A protein surface that mixes opposite charges with small nonpolar patches poses an awkward chemical problem. A binder must cover the nonpolar parts, find partners for the polar groups it strips of water, and approach one charge without being repelled by the next. The site considered here, a short helix and nearby loops on UPF0282 protein Pars_1056 from Pyrobaculum arsenaticum, is such a surface, and the binder is a nanobody. Every structure and every effect on binding described below comes from computation, and none has been measured.

The target sequence is: MEILPVGEESLGVRSMCLYVETRDVRILFDAGVSLAPRRFGLPPHPRELERARSVRGEIVRLAQQADIITVSHYHRDHFTPWYPSVYMATDGETYKKVYGGKKVLMKSPADLNWSQRRRHYGLAKALQEAGAKAVYADGGEWRIGGTVIRASPPLWHGPAGSKTGRVIAFAVSDGEERLVFVPDVEGPVEPEPVAFLEEVKPTVVVVGGPPTYLGWELERALQRLTEIIDIGPHTLVLAHHLLRDLAWREKIEAVLQRAEKRGVRVATYAGLLGRKDELLEAMRRDLYAAEPAAAQPAEEGIDEGD

The starting nanobody is: QVQLVESGGALVQPGGSLRLSCAASGFTFSEYAMRWYRQAPGKEREWVAGISSGGSYTSYEDSVKGRFTISRDDARNTVYLQMNSLKPEDTAVYYCAAYTYDSWGSTYDYWGQGTQVTVSS

Predicted starting complex, target first:
Amino acid sequence: MEILPVGEESLGVRSMCLYVETRDVRILFDAGVSLAPRRFGLPPHPRELERARSVRGEIVRLAQQADIITVSHYHRDHFTPWYPSVYMATDGETYKKVYGGKKVLMKSPADLNWSQRRRHYGLAKALQEAGAKAVYADGGEWRIGGTVIRASPPLWHGPAGSKTGRVIAFAVSDGEERLVFVPDVEGPVEPEPVAFLEEVKPTVVVVGGPPTYLGWELERALQRLTEIIDIGPHTLVLAHHLLRDLAWREKIEAVLQRAEKRGVRVATYAGLLGRKDELLEAMRRDLYAAEPAAAQPAEEGIDEGD
Amino acid sequence: QVQLVESGGALVQPGGSLRLSCAASGFTFSEYAMRWYRQAPGKEREWVAGISSGGSYTSYEDSVKGRFTISRDDARNTVYLQMNSLKPEDTAVYYCAAYTYDSWGSTYDYWGQGTQVTVSS
């Protein structure tokens, strides 16, 4: 199994895009990238805009090689929109280059909030226009040669009942490795994502960590991460929300110490690539202080997904 | 009292090299991003290069990319500009500046007095 990190906060953007190749299938997980329209009272810095365009180029290139593309949920950093956007680095043709002729495993529209229903409707129509073969993946299983792909039932995006809604996770087994992609569970906080992981018994876990930058209580998320470590993967990738905070390692130090004692490697996407973390959103004030930038009007609407 | 003092300006031939230094005092240097600006005769002051607090991000104006390198030594409260492959259009007074943003997006800045760089055959 070959694992290629594509986009994440440690790579300078909002994303969890991951490319996975087995002997039998090539999968691009969540082909999305975005930038926060406001952080510390500031719009994206030109360096962030340049990085988003670079990551979008890689998403397009890898999507053309992929057999399957996933949509775990309907937040804009997890899919490619059908319209031009500066903050998602798209033009009106980008979605055709990403989804054209592809099999798309996507979360069903059941139990979506109002804004996510609109995005689902728009994306479903765009996928049809691009000639994509979309399938609602919730709880499903697919066998492609020696590779098995499973989708979880809907999981909470953070605490149960959160306005952020629900996501699906994906497990991929090629007989040697078992990778689970668990986006935007914010830790996790709820027990159901851990129960899914315990059922799969993964060798590699890629998880959306807790949003440490929001100053929320972390006790439940730290407990869940300890439970994931105790399942015994050889690698735990902590991704996404926690990487919007320069102090993330300090805030989860107990989890890192447990992983070390258990022989579990903890990495970011940048760490998997042998690169230094580049937390550009968390550094936005520092970027503006070092480099003057002309004020830019926000192009993105206020309808940014949770 | 805040001070930024540039040094190292000189007359050099085209294609030559020069290293500018800016020594800082009177503020917490490590908390500030540092910038170099330049002003040629009859022109407006322009940004040349910048380095973040902590030194993890550097950026350059397009005409100097690949020729100039900004660096900082927080132990000595000093920022540097290494200038290579100098051209006549690099002739200017070079200014050091310190910048920071607060949590509300407001800016705070300090400026040096400048050092003259002349590139002439």

Residues are numbered sequentially along each chain, without an antibody numbering scheme. Each mutant is made from, and compared with, the best design so far, called the reference. At first this is the starting nanobody, which has no reliable modelled position on the target.

The first mutant combines Thr100Arg, Trp104Ser and Thr107Trp in the binder's CDR3, and predicted binding is essentially unchanged. The loop gains a positive charge and its bulky indole ring moves to a new position. The placement of the nanobody remains uncertain, so no contacts can be assigned, and the substitutions are dropped.

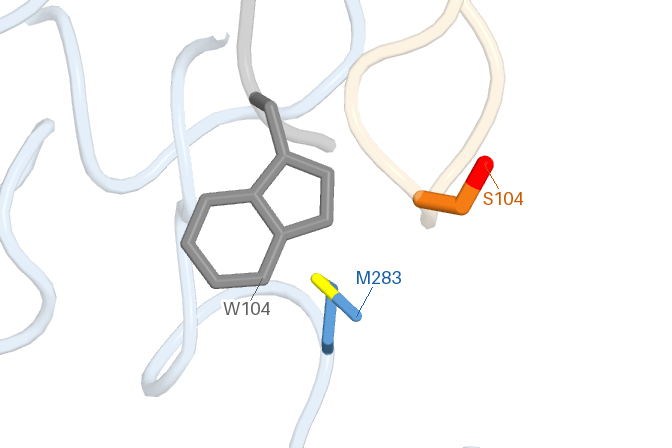
Trp104Ser is shown near target Met283, with the reference superposed on the mutant's pose, the old side chain gray, the new one orange and the target residue blue. The close-ups each come from a single predicted structure, whose polar contacts are dashed; some don't hold up in repeat predictions, and the text doesn't count them.

Trp104Ser alone is predicted to be harmless, though of no benefit. The small serine grazes target Phe40, whereas the tryptophan had no dependable contacts. Losing so much nonpolar surface at no cost suggests that the ring contributes little in this background. The starting design remains the reference.

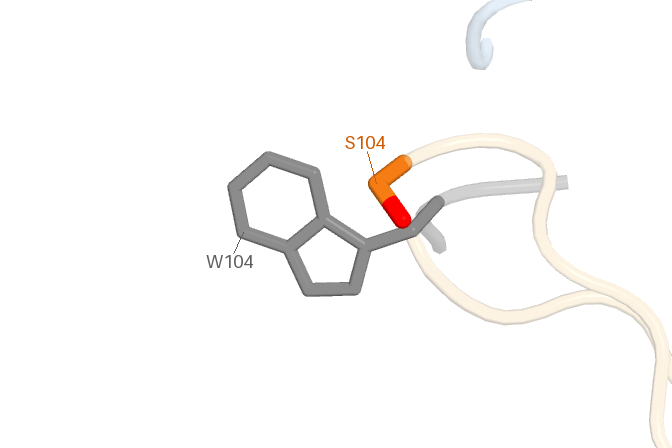
Trp104Ser is shown with no target residue near enough to be drawn.

Pairing Thr100Glu with Trp104Glu gives a predicted loss. Two carboxylates in one loop may repel each other and are costly to remove from water, but neither design is placed reliably enough for contacts to explain the result. Neither substitution is kept.

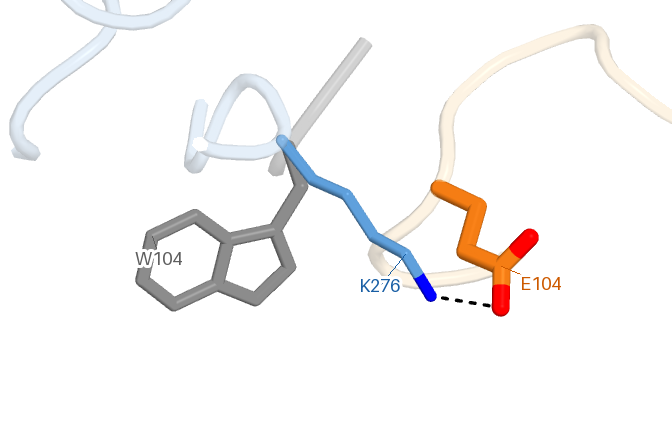
Trp104Glu is shown with target Lys276, the reference superposed on the mutant's pose.

Arg35Trp in CDR1, Tyr57Asp in CDR2 and Ser103Trp in CDR3 are together predicted to impair binding. The mutant exchanges a cation for a ring, a ring for an anion and a small hydroxyl side chain for another ring. With its position on the target unresolved, the loss cannot be traced to any one of them, and all are discarded.

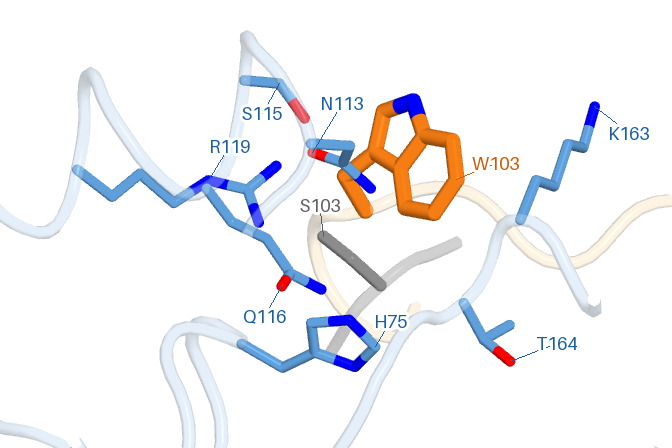
Ser103Trp is shown with target His75, Asn113, Ser115, Gln116, Arg119, Lys163 and Thr164, the reference superposed on the mutant's pose.

The combination of Ser53Arg, Thr100Tyr and Trp104Ser gives a large predicted gain. The nanobody now takes up a well-defined position. In CDR2, Arg53 lies against target Asp286 and forms a salt bridge with it, although this also brings it near the like charge of target Arg285. In CDR3, Ser104 brushes target Phe40, and Tyr100 has no persistent target contact.

It is tempting to credit the salt bridge, since a guanidinium group complements a carboxylate in both charge and shape. However, only Trp104Ser has been examined alone, and this mutant cannot separate the effects of the other two. It becomes the reference with all three substitutions.

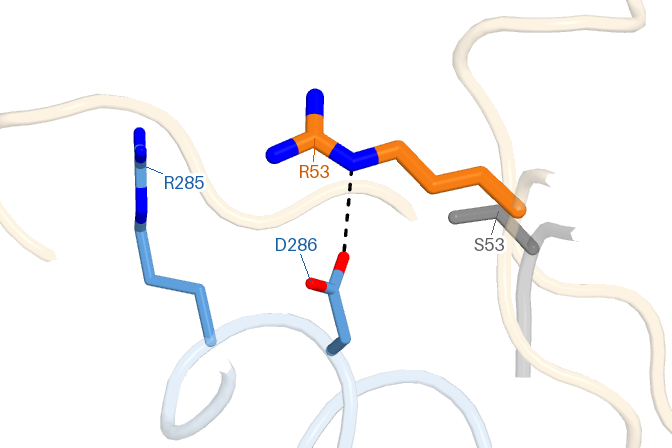
Ser53Arg is shown with target Arg285 and Asp286.

With Arg53Ser, Tyr100Val and Thr107Tyr, the modelled interface deteriorates sharply. The arginine that paired with target Asp286 is gone, and the nanobody no longer has a dependable placement. Neither Tyr100 nor Thr107 was in steady contact with the target, but a residue can also matter by shaping its own loop, so any of the three could be responsible. The reference stands.

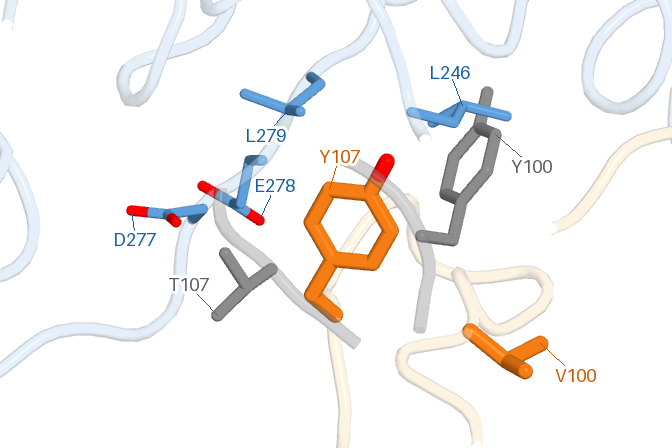
Thr107Tyr and Tyr100Val are shown with target Leu246, Asp277, Glu278 and Leu279, the reference superposed on the mutant's pose.

Arg53Ser and Thr107Tyr, with Tyr100 left in place, are predicted to be slightly helpful. Ser53 replaces the salt bridge with a hydrogen bond to the same target Asp286 and no longer puts a positive charge near target Arg285, which may make the exchange roughly even. Tyr107, like the threonine before it, makes no lasting target contact. Both substitutions enter the reference.

This mutant differs from the previous one only at position 100, so the comparison isolates a strong predicted preference for tyrosine over valine. Since Tyr100 has no steady partner on the target, a reasonable inference is that it supports a CDR3 conformation that the smaller, beta-branched valine does not.

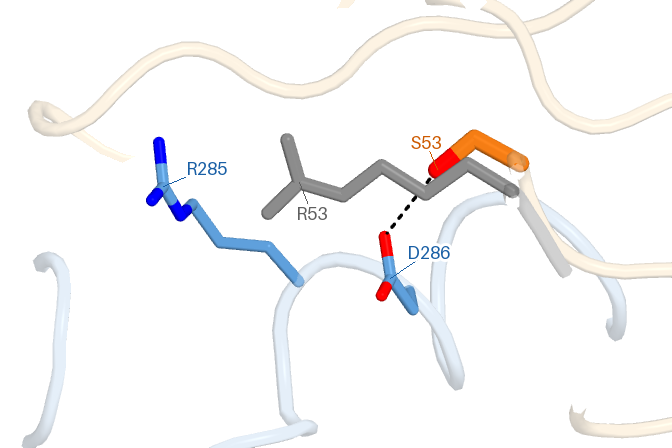
Arg53Ser is shown with target Arg285 and Asp286.

Gly54Arg, in CDR2, produces a large predicted loss. The glycine has no persistent target contact, yet with arginine there the position of the whole nanobody becomes uncertain. Lost contacts therefore do not explain the outcome. Glycine allows backbone angles that other residues adopt poorly, and the loop may need that freedom or simply lack room for a long cation. Gly54 stays.

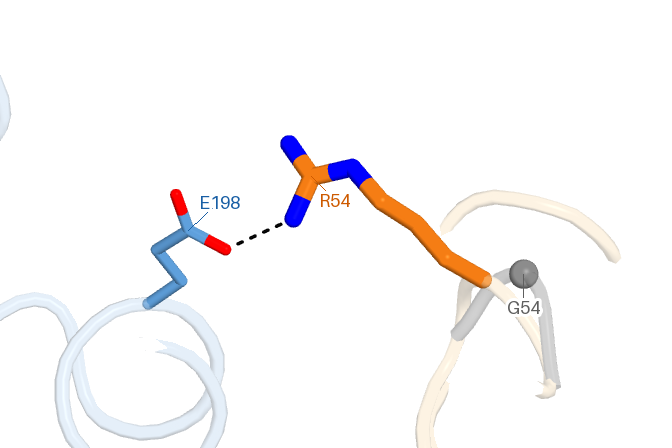
Gly54Arg is shown with target Glu198, the reference superposed on the mutant's pose.

Further along the same loop, Ser56Arg is predicted to be very harmful. The serine lightly touches target Met283, while the arginine mutant has no reliable placement. A long, charged side chain may crowd this edge of the helix or be repelled by target Arg285, though neither explanation is established. The reference keeps Ser56.

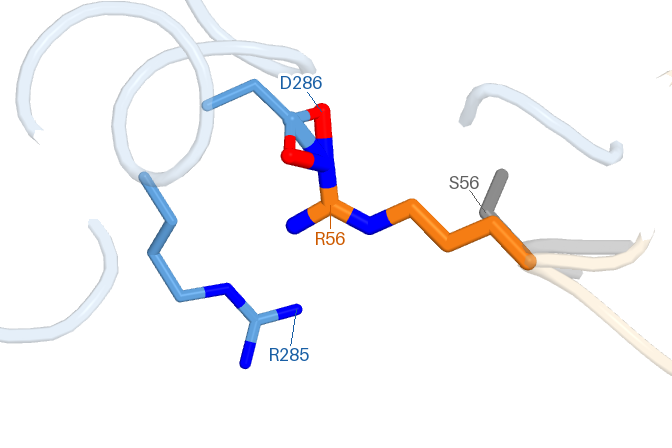
Ser56Arg is shown with target Arg285 and Asp286, the reference superposed on the mutant's pose.

Ser53Arg, Ser103Glu and Ser104Glu together are predicted to improve binding. Position 53 trades its hydrogen bond for the salt bridge with target Asp286, again close to target Arg285. The glutamates keep the glancing contacts of the serines they replace: both skim target Phe40 and Gly41, and Glu103 also reaches Arg285. Negative charge in CDR3 could ease the approach of the two arginines, but the contacts do not show which substitution supplies the gain. All three are carried forward.

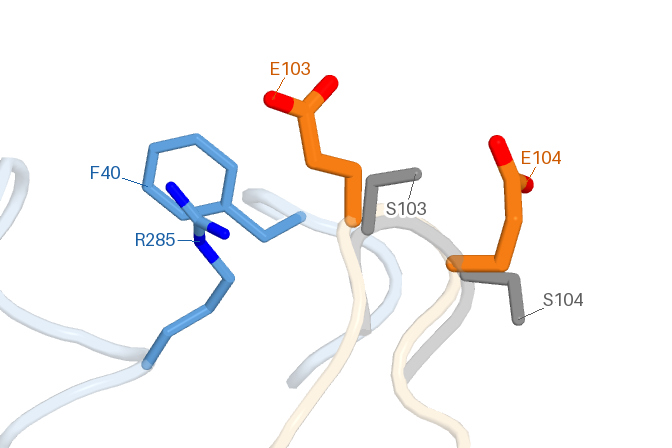
Ser103Glu and Ser104Glu are shown with target Phe40 and Arg285.

The mutant carrying Lys65Arg, Tyr99Trp and Glu104Ser shows a slight predicted gain. Framework position 65 has no steady target contact with either cation. In CDR3, Trp99 rests on target Ala289 as the tyrosine did, and Ser104 retains the light touch on target Phe40 and Gly41. A broad ring suits an exposed alanine methyl group, and the indole may cover it a little better, although its share of the gain is not isolated. This mutant becomes the reference.

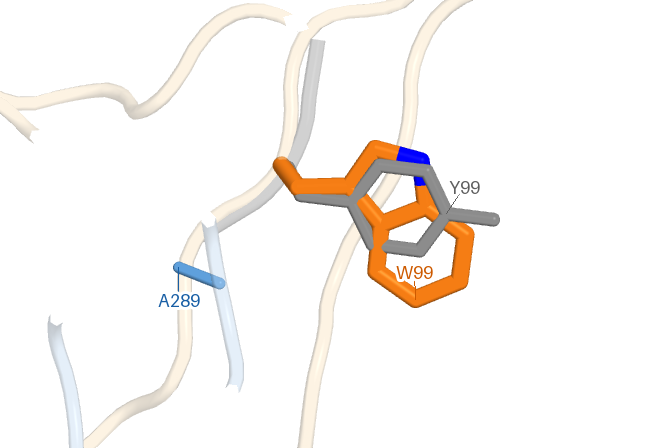
Tyr99Trp is shown with target Ala289.

Ala33Gly, Ser56Thr and Glu61Ala leave predicted binding about where it was. In CDR1, Ala33 sits against target Ala289 and Ala290, whereas glycine only grazes Ala289. Thr56 keeps the faint contact with target Met283, so this position accepts a modest enlargement here, in contrast to arginine. Framework position 61 has no regular partner on the target before or after.

Elsewhere, binder Ser52 settles against target Asp286 and binder Ser59 gains a hydrogen bond to target Arg47, while binder Tyr57 loses its packing against that arginine. These shifts may offset one another. The reference is unchanged.

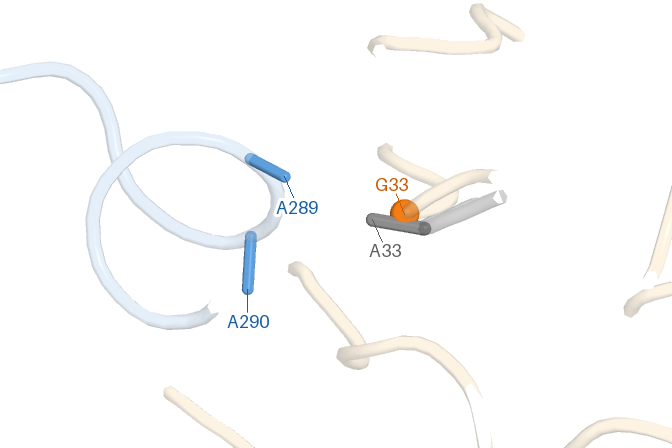
Ala33Gly is shown with target Ala289 and Ala290.

Taken together, Asp62Arg, Trp99Tyr and Ser106Lys are predicted to be neutral. Positions 62 and 106 make no sustained target contact in either form, and Tyr99 covers target Ala289 as tryptophan does, suggesting that either ring can serve. Binder Glu103 now packs against target Phe40 and Arg285 and forms a salt bridge with the latter. Added contacts evidently need not bring a net predicted gain, and the substitutions are not retained.

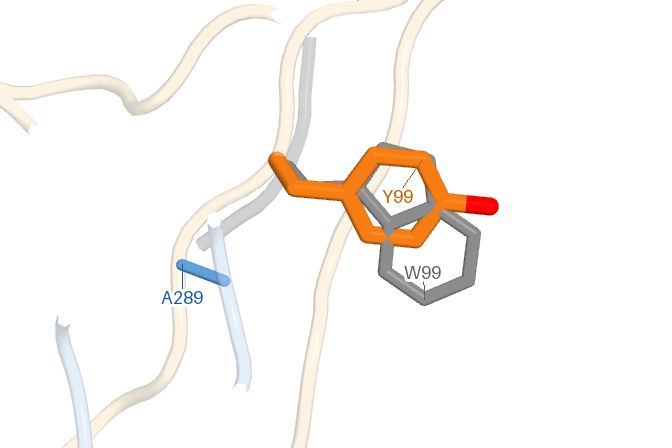
Trp99Tyr is shown with target Ala289.

Ser52Trp, in CDR2, is predicted to impair binding severely. The serine lies just within reach of target Asp286 and Ala290. In the mutant the nanobody adopts a different pose, with Trp52 against target Gly139, Ser152, Pro153, Phe196 and Glu199. The likely reading is that an indole cannot fit beside the helix, and that the packing it finds elsewhere is a poor replacement for the original interface. Ser52 is kept.

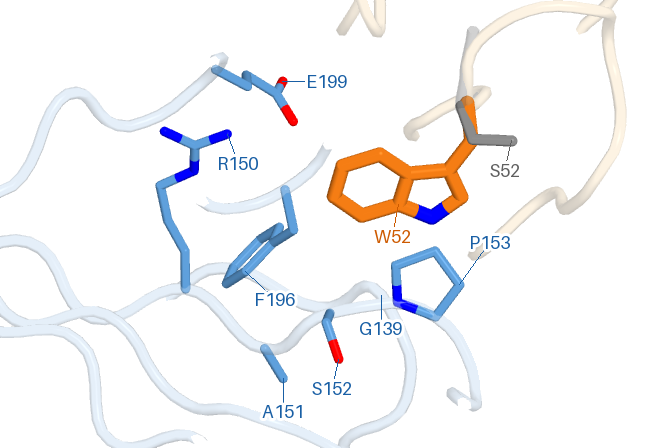
Ser52Trp is shown with target Gly139, Arg150, Ala151, Ser152, Pro153, Phe196 and Glu199, the reference superposed on the mutant's pose.

Ala33Gly with Glu61Ala makes no appreciable difference to predicted binding. Removing the methyl group at position 33 again reduces packing against target Ala289 and Ala290 to a light touch on Ala289, and position 61 still has no steady contact. Binder Ser52 gains packing against target Asp286, while binder Ser59 loses it against target Glu291. The interface seems able to adjust around the smaller residue, and the reference stays as it is.

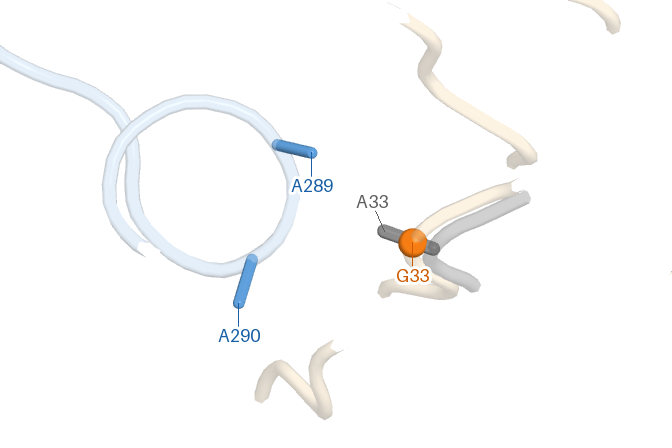
Ala33Gly is shown beside target Ala289 and Ala290.

The best design overall is therefore the reference established by Lys65Arg, Tyr99Trp and Glu104Ser. Relative to the start it carries Ser53Arg, Lys65Arg, Tyr99Trp, Thr100Tyr, Ser103Glu, Trp104Ser and Thr107Tyr. It is predicted to bind far better than the starting nanobody, through a confidently modelled interface.

Its sequence is: QVQLVESGGALVQPGGSLRLSCAASGFTFSEYAMRWYRQAPGKEREWVAGISRGGSYTSYEDSVRGRFTISRDDARNTVYLQMNSLKPEDTAVYYCAAWYYDESGSYYDYWGQGTQVTVSS

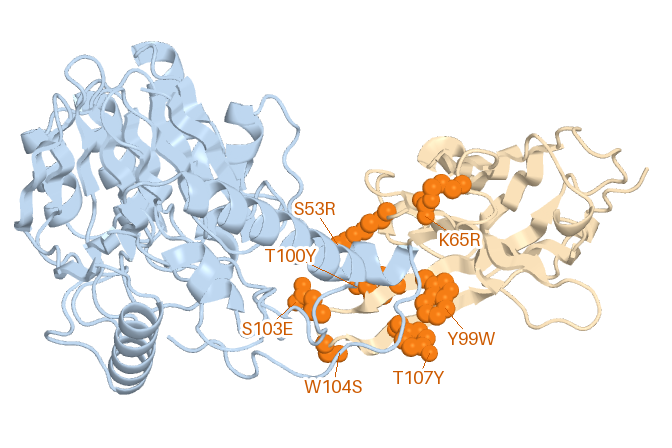
The whole final complex is shown with the target pale blue, the binder pale orange and the side chains that differ from the start as orange spheres.

Much of this interface rests on residues present from the start. Binder Tyr101 lies against target Leu42, Arg285, Tyr288 and Ala289, and its backbone hydrogen-bonds to Arg285. Binder Arg35 hydrogen-bonds to the target backbone at Tyr288 and Ala289, framework Trp47 does so at Ala290, and both pack against target Pro292. Binder Tyr57 covers target Arg47, Leu287 and Ala290 and joins Ser59 in hydrogen-bonding to target Glu291. Binder Gly105 pairs backbone to backbone with target Phe40.

The predictions thus favor a binder that keeps these aromatic and hydrogen-bonding groups around the target helix, with tryptophan or tyrosine at position 99 over target Ala289 and a small residue at 33. They favor a partner for target Asp286 at position 53, where serine serves and the best design has arginine, accompanied by glutamate at 103. They also favor tyrosine over valine at 100, despite its lack of steady target contact. In CDR2 they favor serine at 52, glycine at 54 and serine or threonine at 56. The clearest things to avoid in that loop are a bulky ring at 52 and a long cation at 54 or 56.